A glutamine in a loop, with a cysteine right beside it, was the landmark of this site on immunity protein 10 of a polymorphic toxin system from Undibacterium. The binder was a minibinder of 85 residues. All structures and outcomes here were computed predictions, and none was checked by experiment.

Target sequence: MIIQFSASEAAMDTEYETVTTGVTNGEEYLLFQRHEIHGDEDDTGVYIEYQDQCQAGENIVASVSLSRNLLTVILAAPLYQRKEISSFEICLNISDAQFTALRQGLEFTFWDRMDQLLIVE

Starting binder: MKKKTRYWIYEVYDKNGEQVSIQMADAEEESAKKTARIITRKLELLFDIKPYAVEVVATLDLTDEEFEKVQKKVKERRKEIEARR

Backbone model:
Amino acid sequence: MIIQFSASEAAMDTEYETVTTGVTNGEEYLLFQRHEIHGDEDDTGVYIEYQDQCQAGENIVASVSLSRNLLTVILAAPLYQRKEISSFEICLNISDAQFTALRQGLEFTFWDRMDQLLIVE
Amino acid sequence: MKKKTRYWIYEVYDKNGEQVSIQMADAEEESAKKTARIITRKLELLFDIKPYAVEVVATLDLTDEEFEKVQKKVKERRKEIEARR
């Protein structure tokens, strides 16, 4: 099953030693988290969440493709719940500053597995 | 006979003690502390909500069918809370 929605906002920040990156339309969202300190004991990899923490997973992303107007995420393994979801296709209606934040957050999140991240210019 | 999975229900309050959200989380895969931190960060970053307290108010053992019904009710309640804001 492919989840599709349009996002009107994207953001990234760092707080409590965690880089959080996400897209939303105020109702639906997809977010990623990565521990800020590379290789430390709390760095367990890439966390992804769709709509709530029951629909999440760690190290389950196969690939992310990012263009100025589209974010595509393909899963290699299922979320904790809604296991029928295999991918996300998210139209981006966001500002240039928000796109830059989204790109930077994803680059940090996938720092040790950049072959899973494709930036399409 | 049916497999049950454990979930937490979190209530989220602002600095004035007003409830600003309600959230549901898997209790078998993530710790309560990590889950509370994820809730805090998501609400601040994506929803412009400033949590002051994130508290577990219920622990539920649910089948998949029961989970679907509870998750729907939690989502409906969250919308009610947000509409009052």

At the start, that glutamine, target Gln53, met Thr35, Ile38 and Ile39 of the binder's first helix, while target Cys54 lay against binder Tyr7, Met24 and Phe67. Farther along the first helix, Leu45 and Leu46 rested on the target's strands. Binder Lys34, Arg41, Lys42 and Lys79 formed salt bridges with target Glu58, Asp13, Glu49 and Glu27, respectively. This design was the current lead until a variant outperformed it.

The D26E variant was predicted to engage the target far less strongly than the starting design did. Asp26, on the binder's second strand, had rested against target Tyr80. With glutamate, the complex could not be modelled confidently. Since the charge was unchanged, the extra methylene group was the likely difficulty.

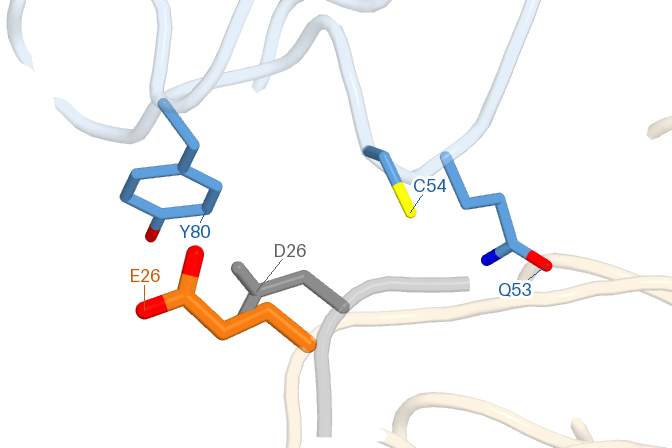
D26E beside target Gln53, Cys54 and Tyr80, with the old side chain in gray, the new one in orange and target residues in blue. Only one of the repeated predictions is pictured each time, with dashes for its possible hydrogen bonds; the description keeps to bonds found in a majority of the models.

For A25M, the predicted binding verdict was strongly unfavorable. Binder Ala25, also on the second strand, had only grazed target Gln53 and Cys54, and methionine left no reliable placement for the binder. A residue with little contact can still matter because it is small, and this one probably had little room to grow.

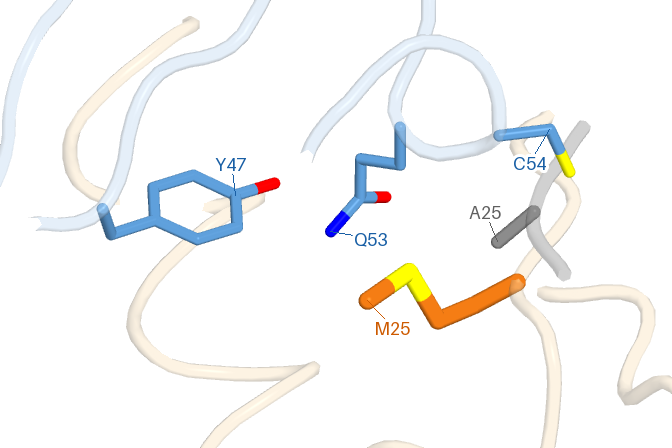
A25M with target Tyr47, Gln53 and Cys54.

Y7F: a better predicted binder, and the new lead. On the binder's first strand, Tyr7 had touched target Cys54 and hydrogen-bonded to Gln81. Phenylalanine, lacking the hydroxyl, packed against both. A hydroxyl must shed water to enter an interface, and its hydrogen bond may not have repaid that cost here.

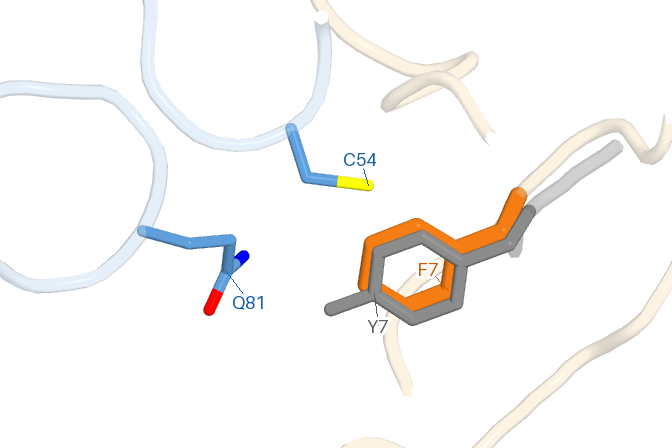
Y7F with target Cys54 and Gln81.

The L45Y variant was expected to bind far less strongly than the current lead. Binder Leu45 had nestled against target Ala11, Met12, Asp13, Thr20 and Thr21, all on strands. Tyrosine gave no trustworthy model of the complex, which suggested that a long, rigid ring could not use the surface that fitted leucine.

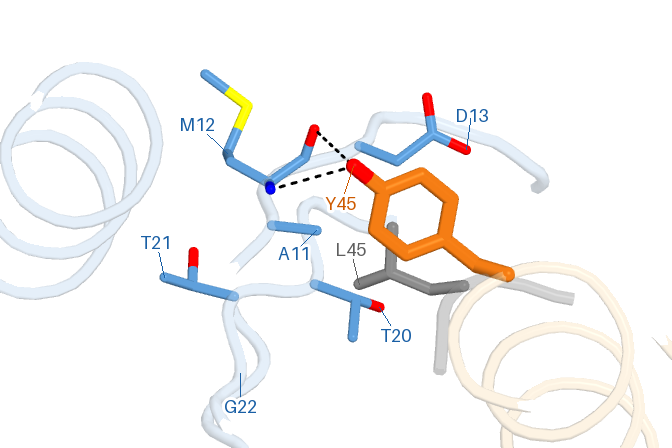
L45Y among target Ala11, Met12, Asp13, Thr20, Thr21 and Gly22.

For K75Y, the computed verdict on binding was favorable, and the mutation joined Y7F in the lead. Lys75, on the binder's second helix, had had no consistent partner. Tyrosine lay against target Asp52 and hydrogen-bonded to it. Elsewhere, binder Phe47 gained contact with target Gly26, and binder Arg78 bonded to the backbone of target Gln51. The ring plausibly offered the loop a steadier surface than flexible lysine had.

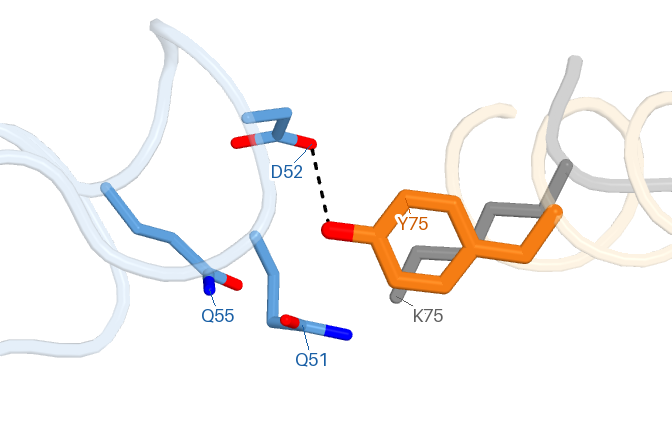
K75Y with target Gln51, Asp52 and Gln55.

D26E, repeated on this background: a far worse predicted binder. In the current lead, binder Met24 and Asp26 both made backbone-to-backbone hydrogen bonds with target Gln53. Glutamate kept the contact with target Tyr80 and the hydrogen bond to Gln81, but the backbone pairing disappeared. Binder Thr35 also left Gln53, and binder Gln71 lost its bond to target Asp52. Fitting a longer side chain to the same partners apparently displaced the strand.

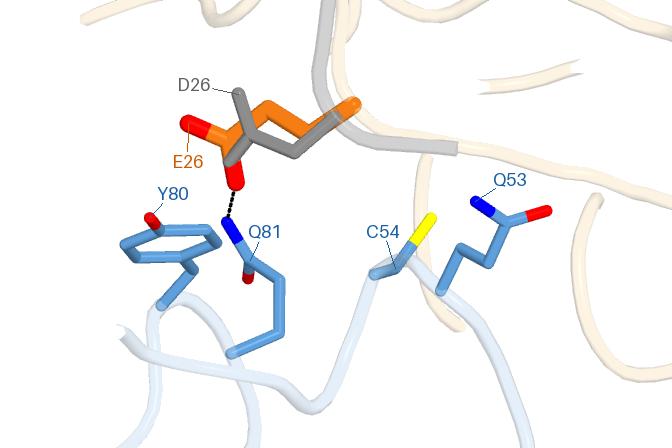
D26E with target Gln53, Cys54, Tyr80 and Gln81.

The F67Y variant was modelled as engaging the target far less strongly than the current lead did. The ring, on the binder's second helix, still touched target Cys54 and Gln81, and it gained a hydrogen bond to Gln55. However, binder Gln71 lost its own bond to Gln55, Tyr75 its bond to target Asp52, and Thr35 its packing against target Gln53. New bonds appeared, including one from binder Tyr75 to target Glu27, but the added hydroxyl seemed to have traded a good polar network for a poorer one.

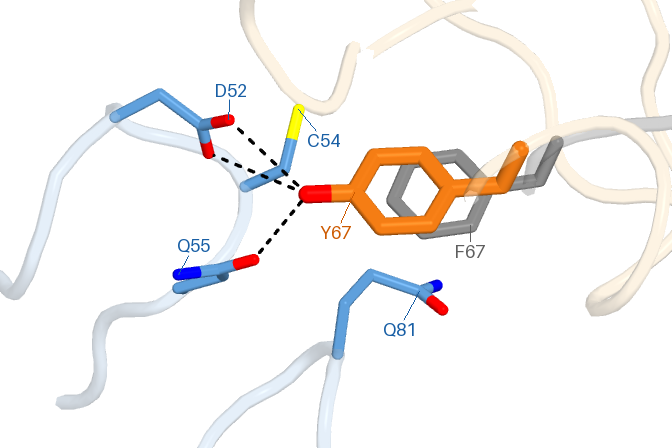
F67Y with target Asp52, Cys54, Gln55 and Gln81.

For L46V, the predicted effect on binding was strongly unfavorable. Binder Leu46 had covered target Gly22, Thr24, Tyr29 and Leu31, whereas valine reached only Thr24 and Tyr29. Neighboring Phe47 lost target Gly26, and Met24 lost its backbone bond to target Gln53. Target Glu15 gained a salt bridge with binder Arg41 but also came near the like-charged binder Glu44. Valine was probably too short to fill the space over the glycine.

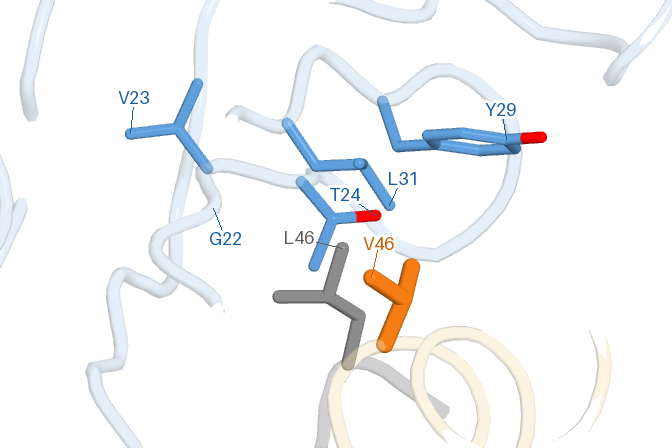
L46V among target Gly22, Val23, Thr24, Tyr29 and Leu31.

F7Y: a worse predicted binder, so phenylalanine stayed. The restored tyrosine again hydrogen-bonded to target Gln81 instead of packing against it. Binder Asp26 lost its own bond to Gln81, and binder Arg78 let go of the target Gln51 backbone. The reversal agreed with the earlier result and hinted that the hydroxyl competed with Asp26 for a partner.

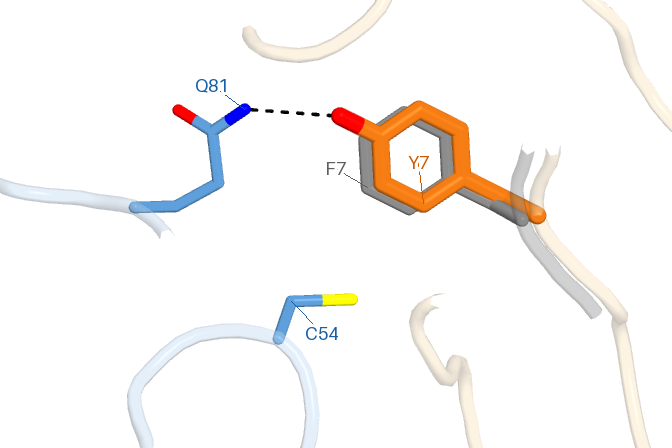
F7Y with target Cys54 and Gln81.

The A32E variant was predicted to engage the target more strongly than the current lead did, and it was carried forward. Neither alanine nor glutamate at this position in the binder's first helix made a lasting contact with the target, so the contacts did not explain the gain.

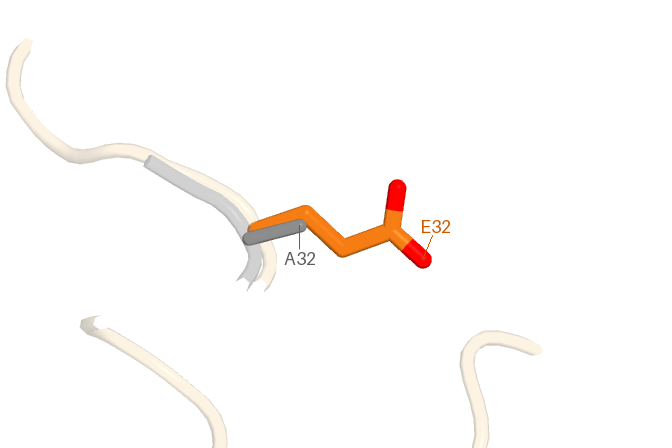
A32E, with no target residue near enough to be drawn.

For D26E, now alongside Glu32, the computed binding verdict was again strongly unfavorable. Binder Asp26 had held target Gln53, Tyr80 and Gln81, but glutamate merely brushed Cys54, Tyr80 and Gln81. The backbone pairing with Gln53 vanished once more, and binder Glu30 came away from Tyr80. New contacts between binder Ile39 and Gln53 evidently did not compensate.

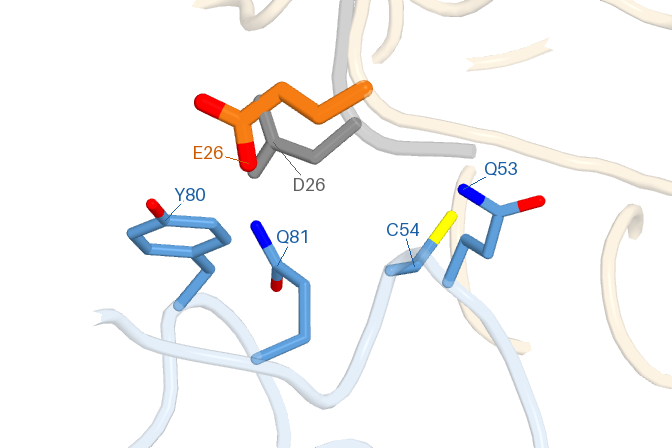
D26E near target Gln53, Cys54, Tyr80 and Gln81.

M24P: a worse binder in the prediction. Proline, on the binder's second strand, kept methionine's contact with target Cys54 and added Asp52, but the backbone bond to Gln53 was gone. Binder Asp26 also lost its bonds to target Gln53 and Gln81. Proline has no amide hydrogen and restricts backbone shape, and either property could have spoiled the pairing.

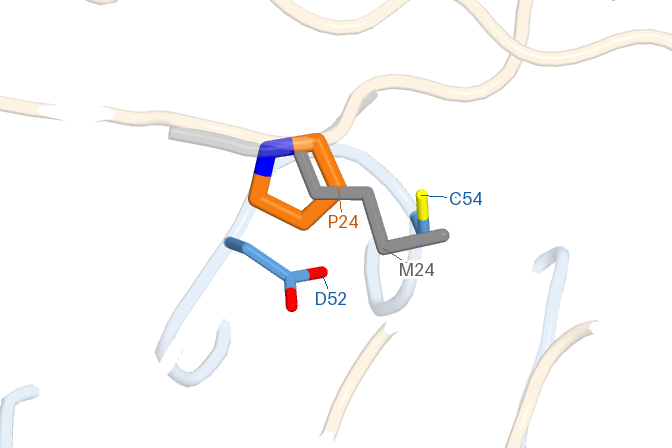
M24P with target Asp52 and Cys54.

The T35N variant was expected to bind about as strongly as the current lead, and it was not kept. Thr35, on the binder's first helix, had leaned on target Gln53, and asparagine replaced that packing with hydrogen bonds. Binder Ile39 and Lys42 also picked up contacts with Gln53. The exchange appeared to be an even one, a reminder that extra hydrogen bonds need not improve a design.

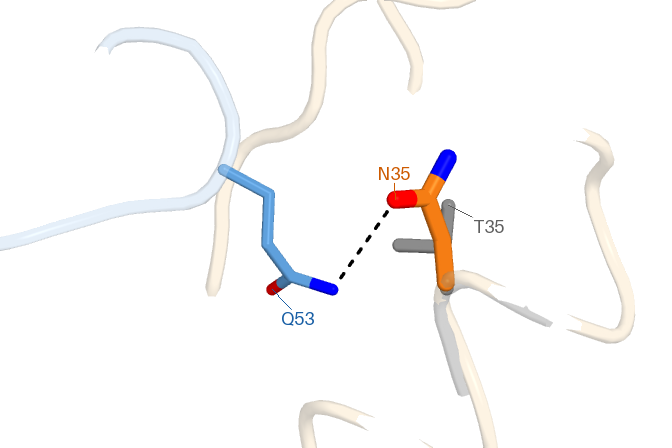
T35N with target Gln53.

For Q23Y, the predicted binding verdict was favorable, and this variant became the lead. Gln23, on the binder's second strand, had made no persistent contact, while tyrosine reached target Tyr29 and Asp52. In addition, binder Arg37 settled against target Tyr16, and binder Tyr75 bonded to target Gln55. The gain could have come from the new contacts, from removing glutamine, or from both.

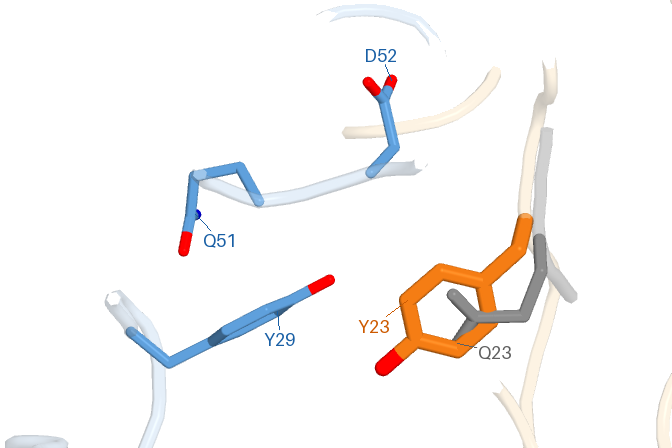
Q23Y with target Tyr29, Gln51 and Asp52.

Y23D: essentially no change in predicted binding, so Tyr23 remained. Aspartate only skimmed target Gln51 and Asp52. Binder Lys42 lost its salt bridge to target Glu49 and Tyr75 its bond to target Gln55, while Thr35 gained a backbone hydrogen bond with target Gln53. Because the ring could go at no clear cost, its packing alone was unlikely to explain the advantage over glutamine.

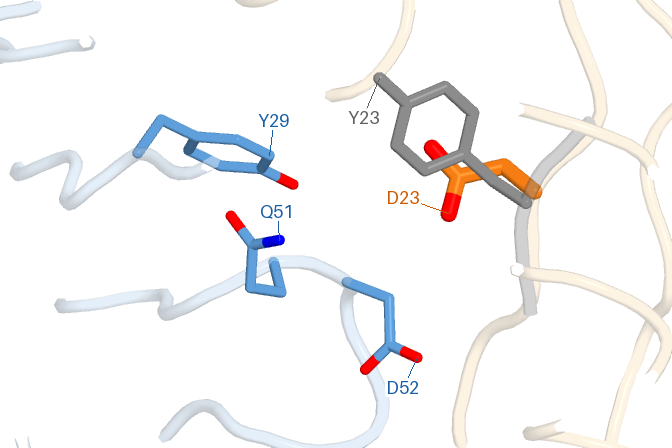
Y23D with target Tyr29, Gln51 and Asp52.

The L46Y variant was computed to engage the target far less strongly than the current lead did. Binder Leu46 had sat on target Gly22, Thr24 and Tyr29, and with tyrosine no dependable arrangement of the complex emerged. Where valine had seemed too small, tyrosine was probably too bulky.

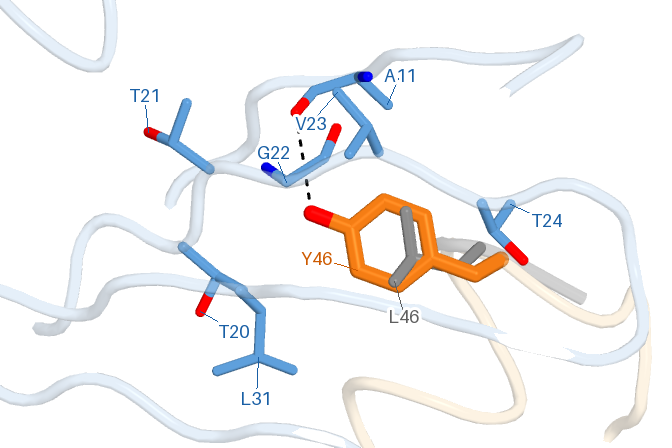
L46Y among target residues including Thr20, Gly22, Thr24 and Leu31.

For A25F, the modelled verdict on binding was strongly unfavorable. In the current lead, binder Ala25 lay against target Gln53, between the residues that paired with its backbone. Phenylalanine, like methionine before it, left the binder's position uncertain. Both results were consistent with a large side chain crowding the target loop.

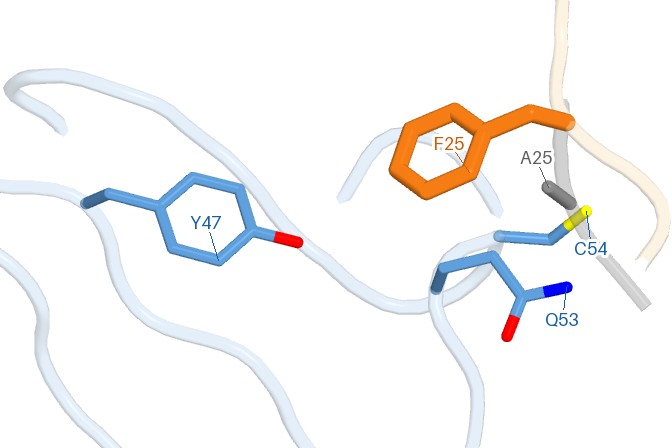
A25F with target Tyr47, Gln53 and Cys54.

L46Q: a far worse predicted binder. Glutamine is close to leucine in size, yet replacing the binder leucine that covered target Gly22, Thr24 and Tyr29 produced no convincing complex. Size alone therefore seemed insufficient, and burying a polar amide on this patch was probably costly.

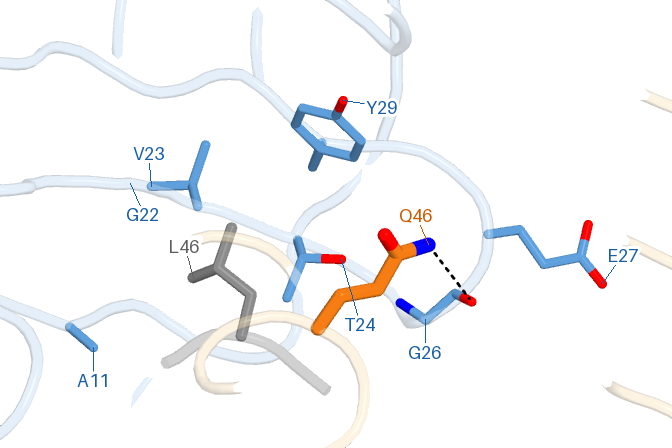
L46Q among target residues including Gly22, Thr24, Gly26 and Tyr29.

The best design overall was Y7F+Q23Y+A32E+K75Y. It was predicted to bind far better than the starting design, and its interface was modelled with confidence.

Final binder: MKKKTRFWIYEVYDKNGEQVSIYMADAEEESEKKTARIITRKLELLFDIKPYAVEVVATLDLTDEEFEKVQKKVYERRKEIEARR

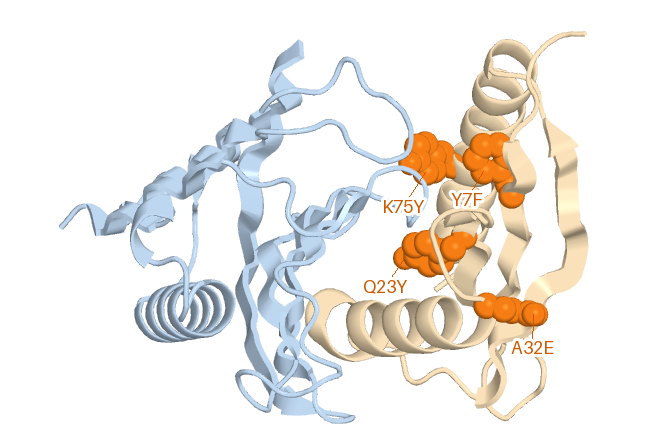
The final complex, with the target in pale blue, the binder in pale orange and the side chains that differ from the start as orange spheres.

Taken together, the predictions favored a binder whose second strand paired with the backbone of target Gln53. That arrangement went with a residue able to make the backbone bond at binder position 24, a small alanine at 25, and aspartate at 26 facing target Tyr80 and Gln81. On the target's strands, they favored leucine at binder positions 45 and 46. Against target Cys54 and Gln81 they preferred phenylalanine at binder positions 7 and 67, whereas tyrosine suited position 75, beside target Asp52. Basic binder residues met the target's acidic ones in both the first and final designs, though no variant mutated those salt bridges directly.

Other binder positions were more forgiving: 23 accepted tyrosine or aspartate, and 35 accepted threonine or asparagine. Glutamate at 32 helped for no visible reason. The predictions argued against proline at 24, bulk at 25, a longer acid at 26, hydroxyls on the rings at 7 and 67, tyrosine at 45, and a shorter, bulkier or more polar replacement for the leucine at 46.